Student: What is the target, and where does the binder sit?

Tutor: It is a response regulatory domain-containing protein from Pseudomonadota. The site spans helices and adjoining loops, mixing hydrophobic and charged side chains.

Student: The target sequence is: MDGLRGRRVLIVEDEYLLAEDLRMTLERFGAEVLGPVPSVGEAMATVADNPELDGAVLDMNLRGNMVFPVADMLTARGVPFFFTTGSATSAIPERYVGVMRFEKPFDPDIVAVELGKCLALAMRL

The starting minibinder, 64 residues long, is: PPPEVERAERQAIAFLAGLRRGLRRGFRDIREIHSPPAIRKFREAWALLEREGREGAVFEYLAR

In silico complex, binder last:
């Protein structure tokens, strides 16, 4: 998919094999992957250090720490993102109910395709 | 199942699905598909699944 080619995409995920599978998949679609990083703190640092970030895939719950501060940073910068989730969705802030979510286990090819579409649309605006 | 077992199931699924995709692309060596740290993580996850009798859940998911 050409929508991810050359794009810089952050992965925030604490489950190592899921993170690796998603990274390899996004790289296969041509993305430059930042991380994966396993914590809210590392994710926030990565966002702060990389002003040319194009998109992100965020695990909503990083062993009890919710990812929403990272989502807030990305929103402030106009960087599109999707959530992944390992459990029944609960307590999603109203500001994020419209964000695409993928329940684990998910097919990473589907995530890559949808993110590529999202980023391609954003580039045309 | 307990959260650690659910995580092990998800991680085993990711590893095996990735392996299957690599084999379909013509790779013949697991190390061409997965890194040594990934292989170690899979072995750890699988050991837990074997202790809990949950291998079947992983294979059932992959058969879909």

Tutor: Every structure and binding outcome here is computed rather than measured. Each step makes replacements in the incumbent, the best binder so far.

Student: Binder Gly18, in helix 1, grazes target Asp21, while Arg54, in helix 3, has no stable target contact. Will the target be bound less tightly after Gly18Arg + Arg54Ala?

Tutor: Yes, far less tightly, by prediction. No reliable binding pose emerges, and either replacement could be responsible. The starting design remains the incumbent.

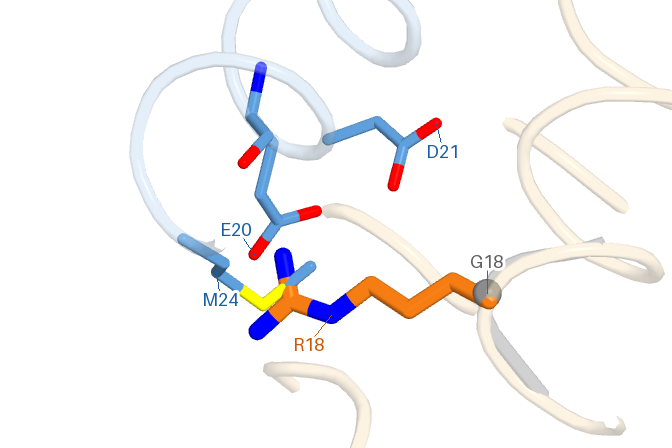
Gly18Arg is overlaid on the earlier pose near target Glu20, Asp21 and Met24, with the old side chain gray, the new one orange and target residues blue. These views use one predicted model apiece and draw its polar contacts as dashes; the text follows the consensus of the predictions, so the two can differ.

Student: Binder His34, in a loop, brushes target Glu20 and Met24. Binder Ala38, in helix 2, brushes target Tyr16, Leu17 and Glu20. Rate His34Leu + Ala38Arg as positive, negative, or null for affinity.

Tutor: Strongly negative, the prediction says. The binder cannot be placed with confidence. Arginine may crowd a space suited to alanine, though the two effects cannot be separated.

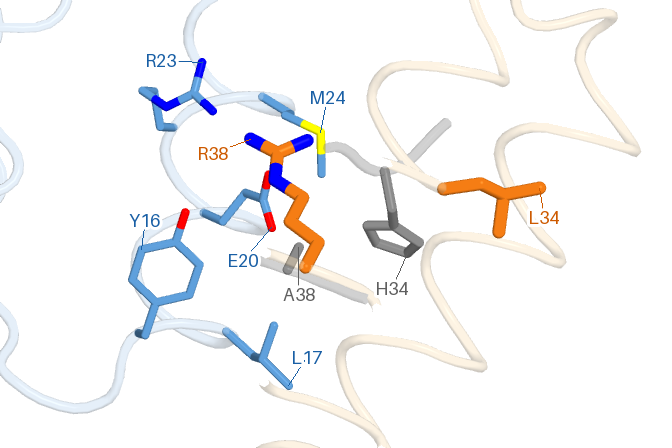
His34Leu + Ala38Arg is overlaid on the earlier pose near target Tyr16, Leu17, Glu20 and Met24.

Student: Binder Gly22, in helix 1, has no lasting target contact. Could Gly22Gln give the binder a tighter hold?

Tutor: No, the predicted hold stays similar, so glycine remains. Glutamine finds no partner either, and binder Gln11 loses its packing against target Leu18.

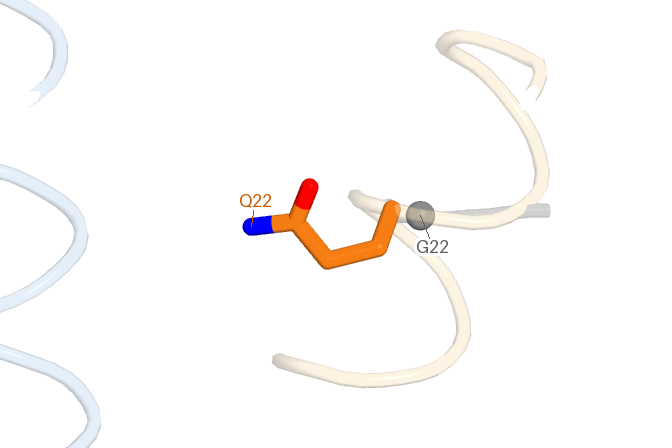
Gly22Gln is shown with no target residue close enough to draw.

Student: Binder Ala17, in helix 1, also lacks a steady partner. Is the Ala17Leu variant going to bind the target worse?

Tutor: Yes, it is expected to bind worse, and its pose is uncertain. The contacts offer no explanation.

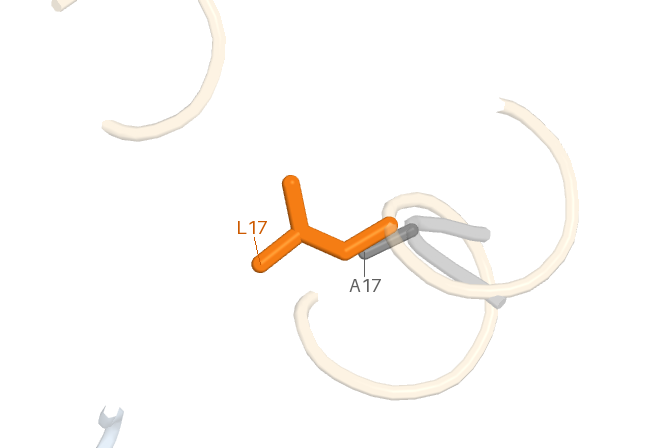
Ala17Leu is shown with no target residue within drawing range.

Student: Binder Gly18 grazes target Asp21, and binder Arg40, in helix 2, makes no stable target contact. Will the target be bound less tightly after Gly18Arg + Arg40Glu?

Tutor: No, more tightly in the prediction, and this becomes the incumbent. Binder Arg18 lies against target Asp21 and Met24 and forms a salt bridge with that aspartate, while Glu40 has no target partner. Binder Ala14 stops packing against target Asp21, and binder Arg21 is no longer near the like charge of target Arg28. The new bridge plausibly helps, but neither replacement is tested alone. Since Arg18 can be accommodated, suspicion for the earlier loss shifts toward Arg54Ala.

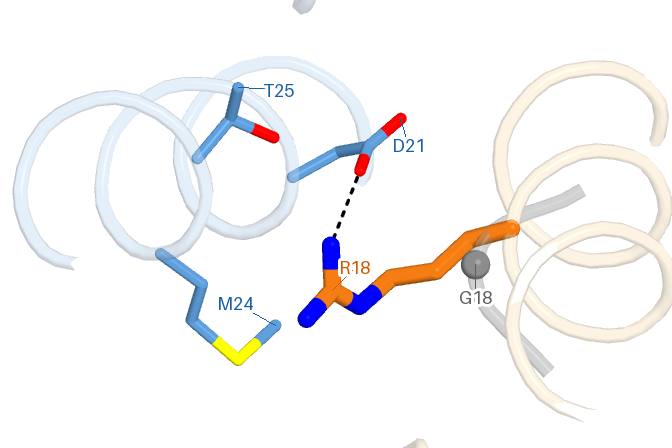
Gly18Arg is shown with target Asp21, Met24 and Thr25.

Student: Binder Pro37, in helix 2, lightly touches target Tyr16. Is Pro37Glu positive, negative, or null for affinity?

Tutor: Positive, as modelled, and it is carried forward. Glutamate rests against target Tyr16 and hydrogen-bonds to it. Its longer reach and ability to accept a hydrogen bond may suit tyrosine better.

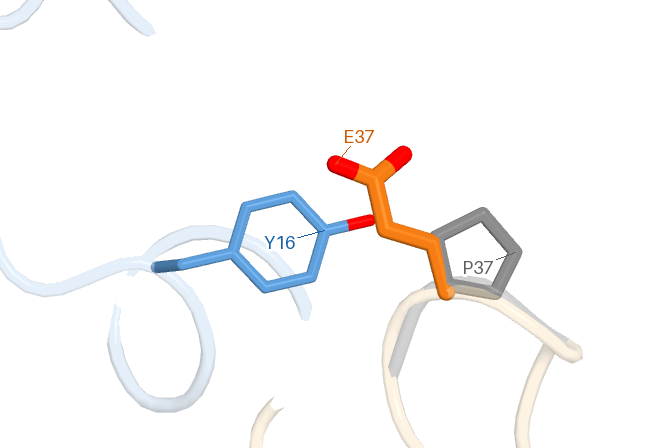
Pro37Glu is shown with target Tyr16.

Student: Binder Ala45, in helix 2, has no consistent target contact. Could Ala45Leu tighten the hold?

Tutor: Yes, a tighter hold is predicted, giving a new incumbent. Leucine just reaches target Leu17, and binder Arg18 gains a hydrogen bond to target Thr25. Meanwhile binder Gln11 and Ala14 lose packing against target Leu18, and binder Glu37 loses its hydrogen bond to target Tyr16. With so little direct contact, the benefit may come from a subtle reseating of the binder.

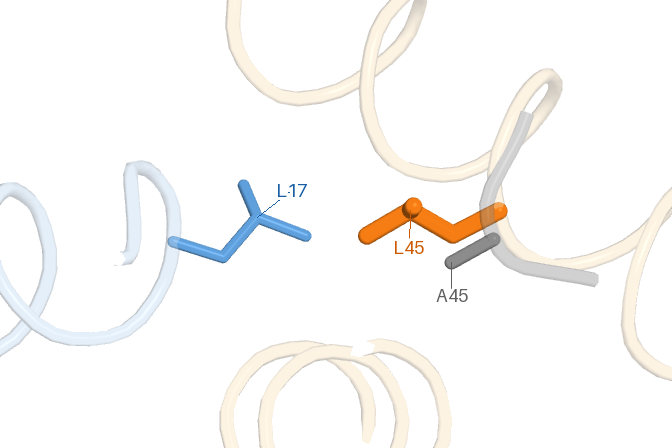
Ala45Leu is shown with target Leu17.

Student: In helix 1, binder Arg10 forms a salt bridge with target Glu15 and lies against target Pro105 and the like-charged Lys104. Binder Arg21 bridges to target Asp21 and touches target Pro108. Is Arg10Thr + Arg21His going to bind worse?

Tutor: Yes, far worse, by prediction. Threonine keeps the packing but loses the bridge, and histidine has no stable target contact. Binder Arg25 also loses a bridge to target Asp109. Binder Arg18 trades packing against target Asp21 for a hydrogen bond to its backbone, and binder Glu37 gains packing against target Tyr16. The lost charge pairs probably dominate, though neither replacement can be singled out.

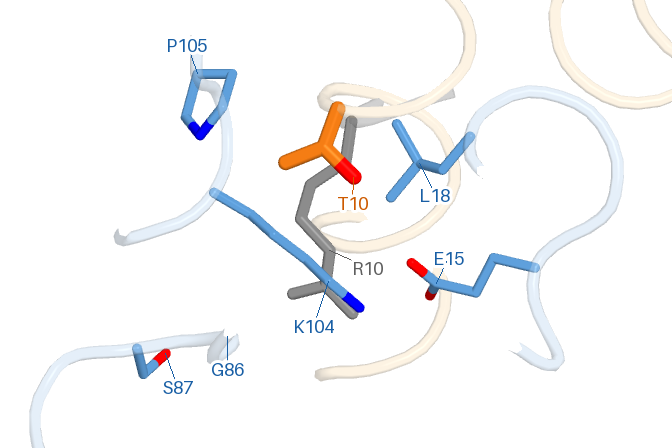
Arg10Thr is shown with target Glu15, Leu18, Lys104 and Pro105.

Student: Binder Ala14, in helix 1, now only skims target Leu18 and Asp21. Will the target be bound less tightly after Ala14Lys?

Tutor: Yes, predicted binding is far weaker, with no dependable pose. Despite the nearby aspartate, lysine may be too long for this partly hydrophobic space.

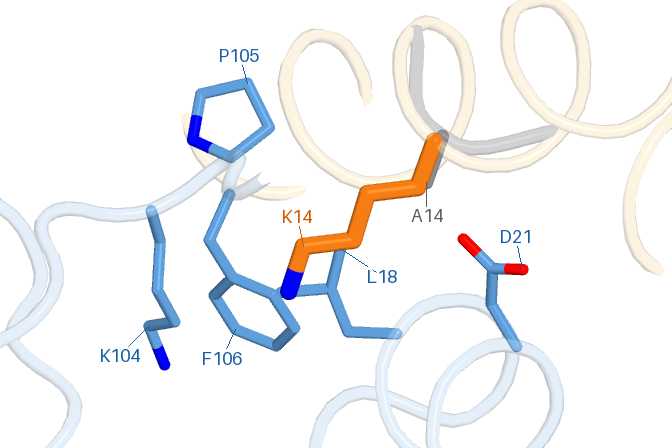
Ala14Lys is overlaid on the earlier pose near target Leu18, Asp21, Lys104 and Pro105.

Student: From that same alanine, rate Ala14Ile as positive, negative, or null.

Tutor: Negative for predicted affinity. Isoleucine nestles against target Leu18, Asp21 and Pro105. However, binder Arg18 and Arg21 lose packing against target Asp21 and Pro108, respectively, and binder Tyr61 loses its hydrogen bond to the backbone of target Pro105. Added bulk seems to disturb neighboring contacts.

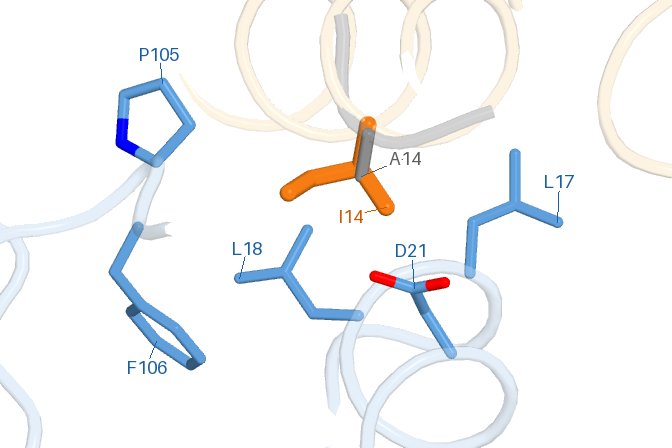
Ala14Ile is shown with target Leu18, Asp21 and Pro105.

Student: Binder Ile33, in a loop, makes glancing contact with target Met24. Could Ile33Tyr give a tighter hold?

Tutor: No, a looser hold is expected. Tyrosine touches that methionine just as lightly, so the contacts do not explain the loss.

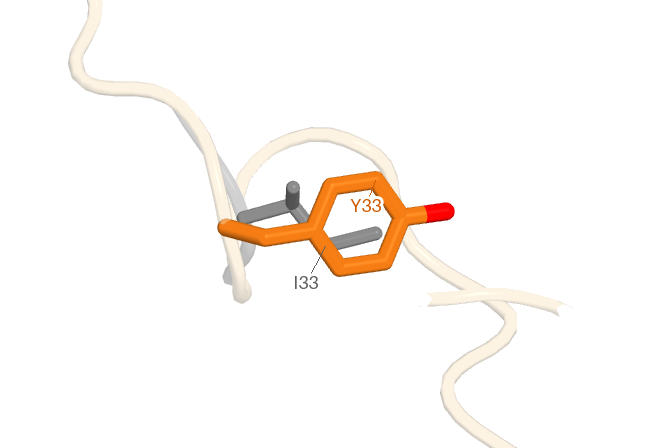
Ile33Tyr is shown with no target residue near enough to draw.

Student: In helix 2, binder Arg43 has no steady target partner, and Leu45 grazes target Leu17. Is Arg43Leu + Leu45Val going to bind worse?

Tutor: No, about equally in the prediction, so the incumbent stays. Neither new side chain holds a target contact, but binder Gln11 and Ala14 regain packing against target Leu18, perhaps compensating.

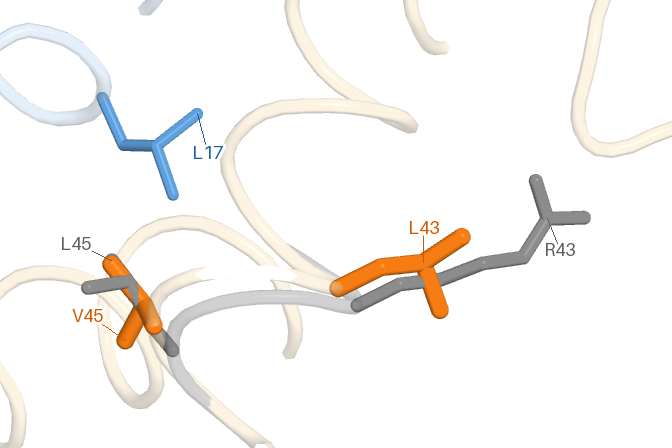
Arg43Leu + Leu45Val is shown with target Leu17.

Student: Binder Ile13, in helix 1, rests against target Pro105. Will the target be bound less tightly after Ile13Glu?

Tutor: Yes, far less tightly, as computed, and the pose becomes unreliable. Proline's ring offers a nonpolar surface, where a carboxylate would probably shed water without gaining a partner.

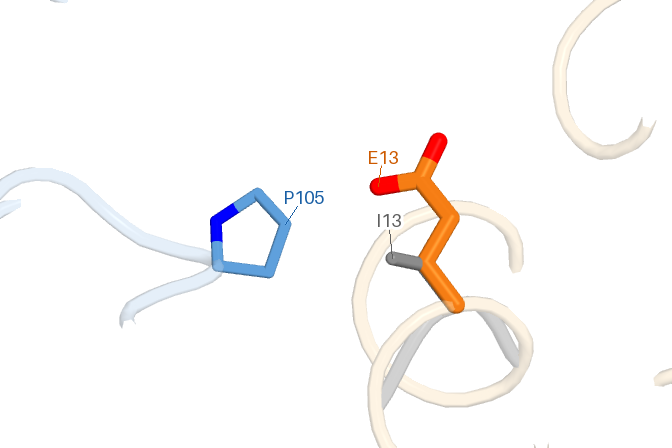
Ile13Glu is overlaid on the earlier pose near target Pro105.

Student: Binder Gln11, in helix 1, sits against target Glu15 and Leu17 and hydrogen-bonds to the backbone of target Tyr16 and Leu17. Rate Gln11Tyr as positive, negative, or null.

Tutor: Strongly negative for modelled affinity, with no convincing pose. A bulky ring probably cannot reproduce the hydrogen bonds made by glutamine's amide.

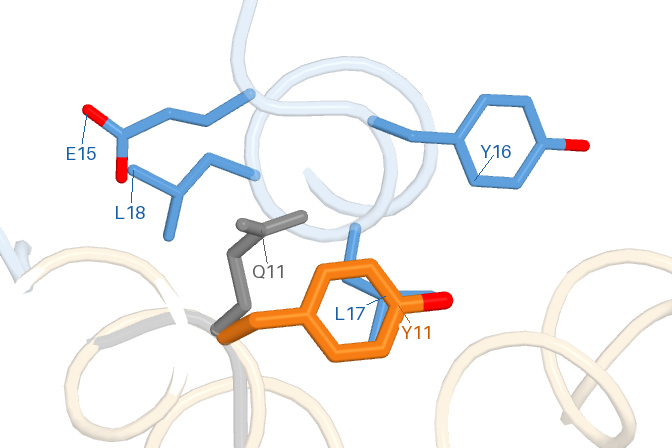
Gln11Tyr is overlaid on the earlier pose near target Glu15, Tyr16, Leu17 and Leu18.

Student: Binder Gln11 makes those backbone bonds, while Lys41, in helix 2, lies along target Tyr16 and Leu17. Could Gln11Glu + Lys41Arg tighten the hold?

Tutor: No, the predicted hold is far looser, and no trustworthy pose emerges. Glutamate lacks the amide's hydrogen-bond donor and may repel target Glu15, but this pair cannot show which replacement does the damage.

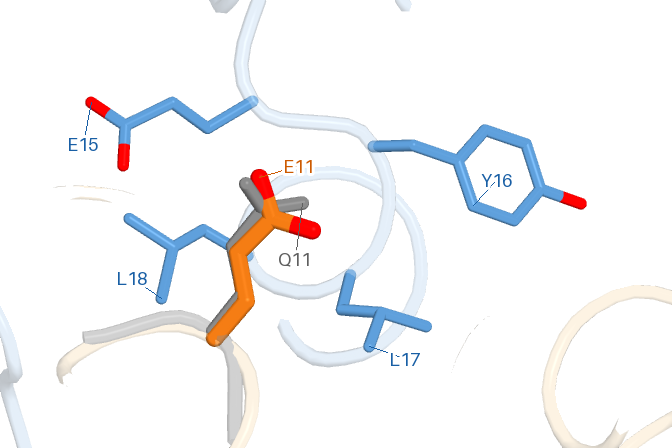
Gln11Glu is overlaid on the earlier pose near target Glu15, Tyr16, Leu17 and Leu18.

Student: Binder Ala14 still skims target Leu18 and Asp21. Is the Ala14Tyr variant going to bind worse?

Tutor: Yes, it is predicted to bind far worse. Tyrosine contacts target Leu18 and Pro105 and hydrogen-bonds to the backbone of target Phe106, while binder Arg21 loses its packing against target Pro108. Lysine, isoleucine and tyrosine differ chemically, yet all lose to alanine, suggesting limited room.

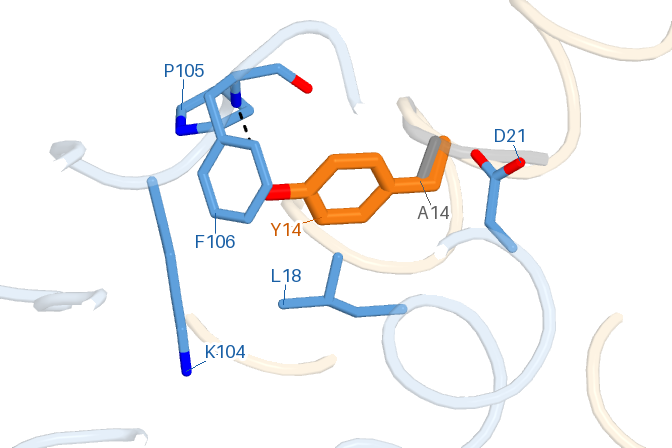
Ala14Tyr is shown with target Leu18, Pro105 and Phe106.

Student: Binder Ser35, in a loop, brushes target Tyr16 and Glu20. Will the target be bound less tightly after Ser35Asn?

Tutor: No, about equally tightly by prediction, and serine stays. Asparagine makes the same faint contacts, and binder Glu37 gains packing against target Tyr16. Either small polar residue seems acceptable.

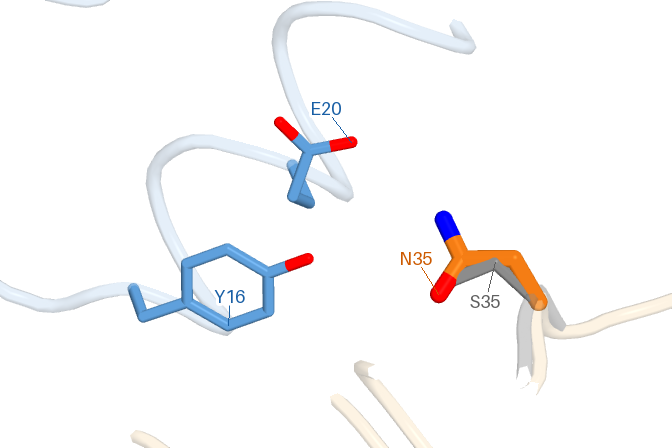
Ser35Asn is shown with target Tyr16 and Glu20.

Student: Binder Phe42, in helix 2, just reaches target Leu17. Is Phe42Tyr positive, negative, or null for affinity?

Tutor: Most likely null, the prediction says, so it is not kept. The contact remains slight, and the added hydroxyl apparently finds no target partner.

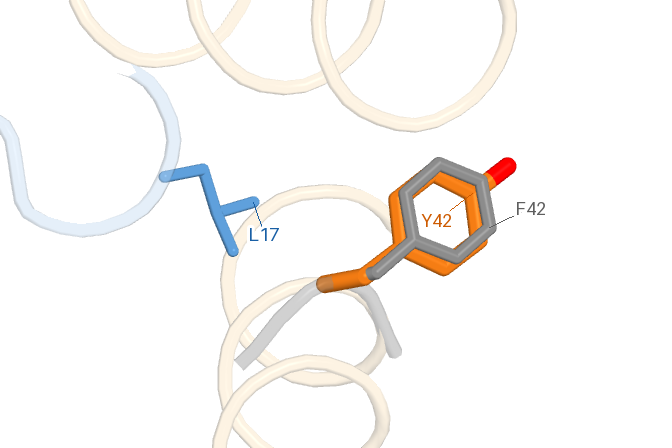
Phe42Tyr is shown with target Leu17.

Student: Binder Lys41 lies along target Tyr16 and Leu17. Could Lys41Arg alone give a tighter hold?

Tutor: No, a far looser hold is predicted. Arginine meets the same residues, so the contacts leave this unexplained; perhaps its broad, flat end fits less well. This replacement could therefore account for the loss with Gln11Glu + Lys41Arg, leaving the glutamate's effect unknown.

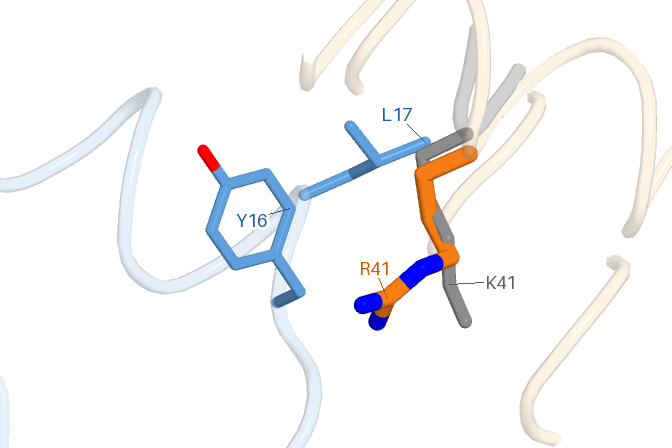
Lys41Arg is shown with target Tyr16 and Leu17.

Student: Which design is best overall?

Tutor: The incumbent carrying Gly18Arg + Pro37Glu + Arg40Glu + Ala45Leu. It is predicted to bind far better than the start, with a confidently modelled interface.

Its sequence is: PPPEVERAERQAIAFLARLRRGLRRGFRDIREIHSPEAIEKFRELWALLEREGREGAVFEYLAR

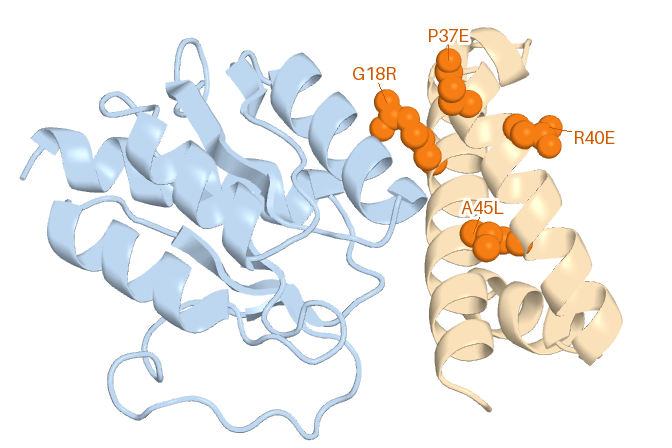
The final complex is shown with the target pale blue, the binder pale orange and side chains that differ from the start as orange spheres.

Student: What does this target want from a binder?

Tutor: The predictions favor arginines along helix 1 facing acidic partners: binder Arg10 with target Glu15, binder Arg18 and Arg21 with target Asp21, and binder Arg25 with target Asp109. They also favor an amide at binder position 11 to hydrogen-bond with the target's backbone.

Packing surrounds these polar contacts. Binder Ile13 and Tyr61 cover target Pro105, with the tyrosine also bonding to its backbone. Binder Phe15 meets target Leu17, and binder Lys41 lies along target Tyr16 and Leu17. On helix 2, Glu37 and Leu45 each improve predicted binding, although neither ends up with a firm target contact.

The predictions favor keeping binder positions 14 and 17 small, and avoiding glutamate at 13, tyrosine at 11 or 33, arginine at 41, and the joint loss of Arg10 and Arg21. Extra contacts from a larger side chain can cost others nearby, and even a replacement that preserves charge can sharply weaken predicted binding.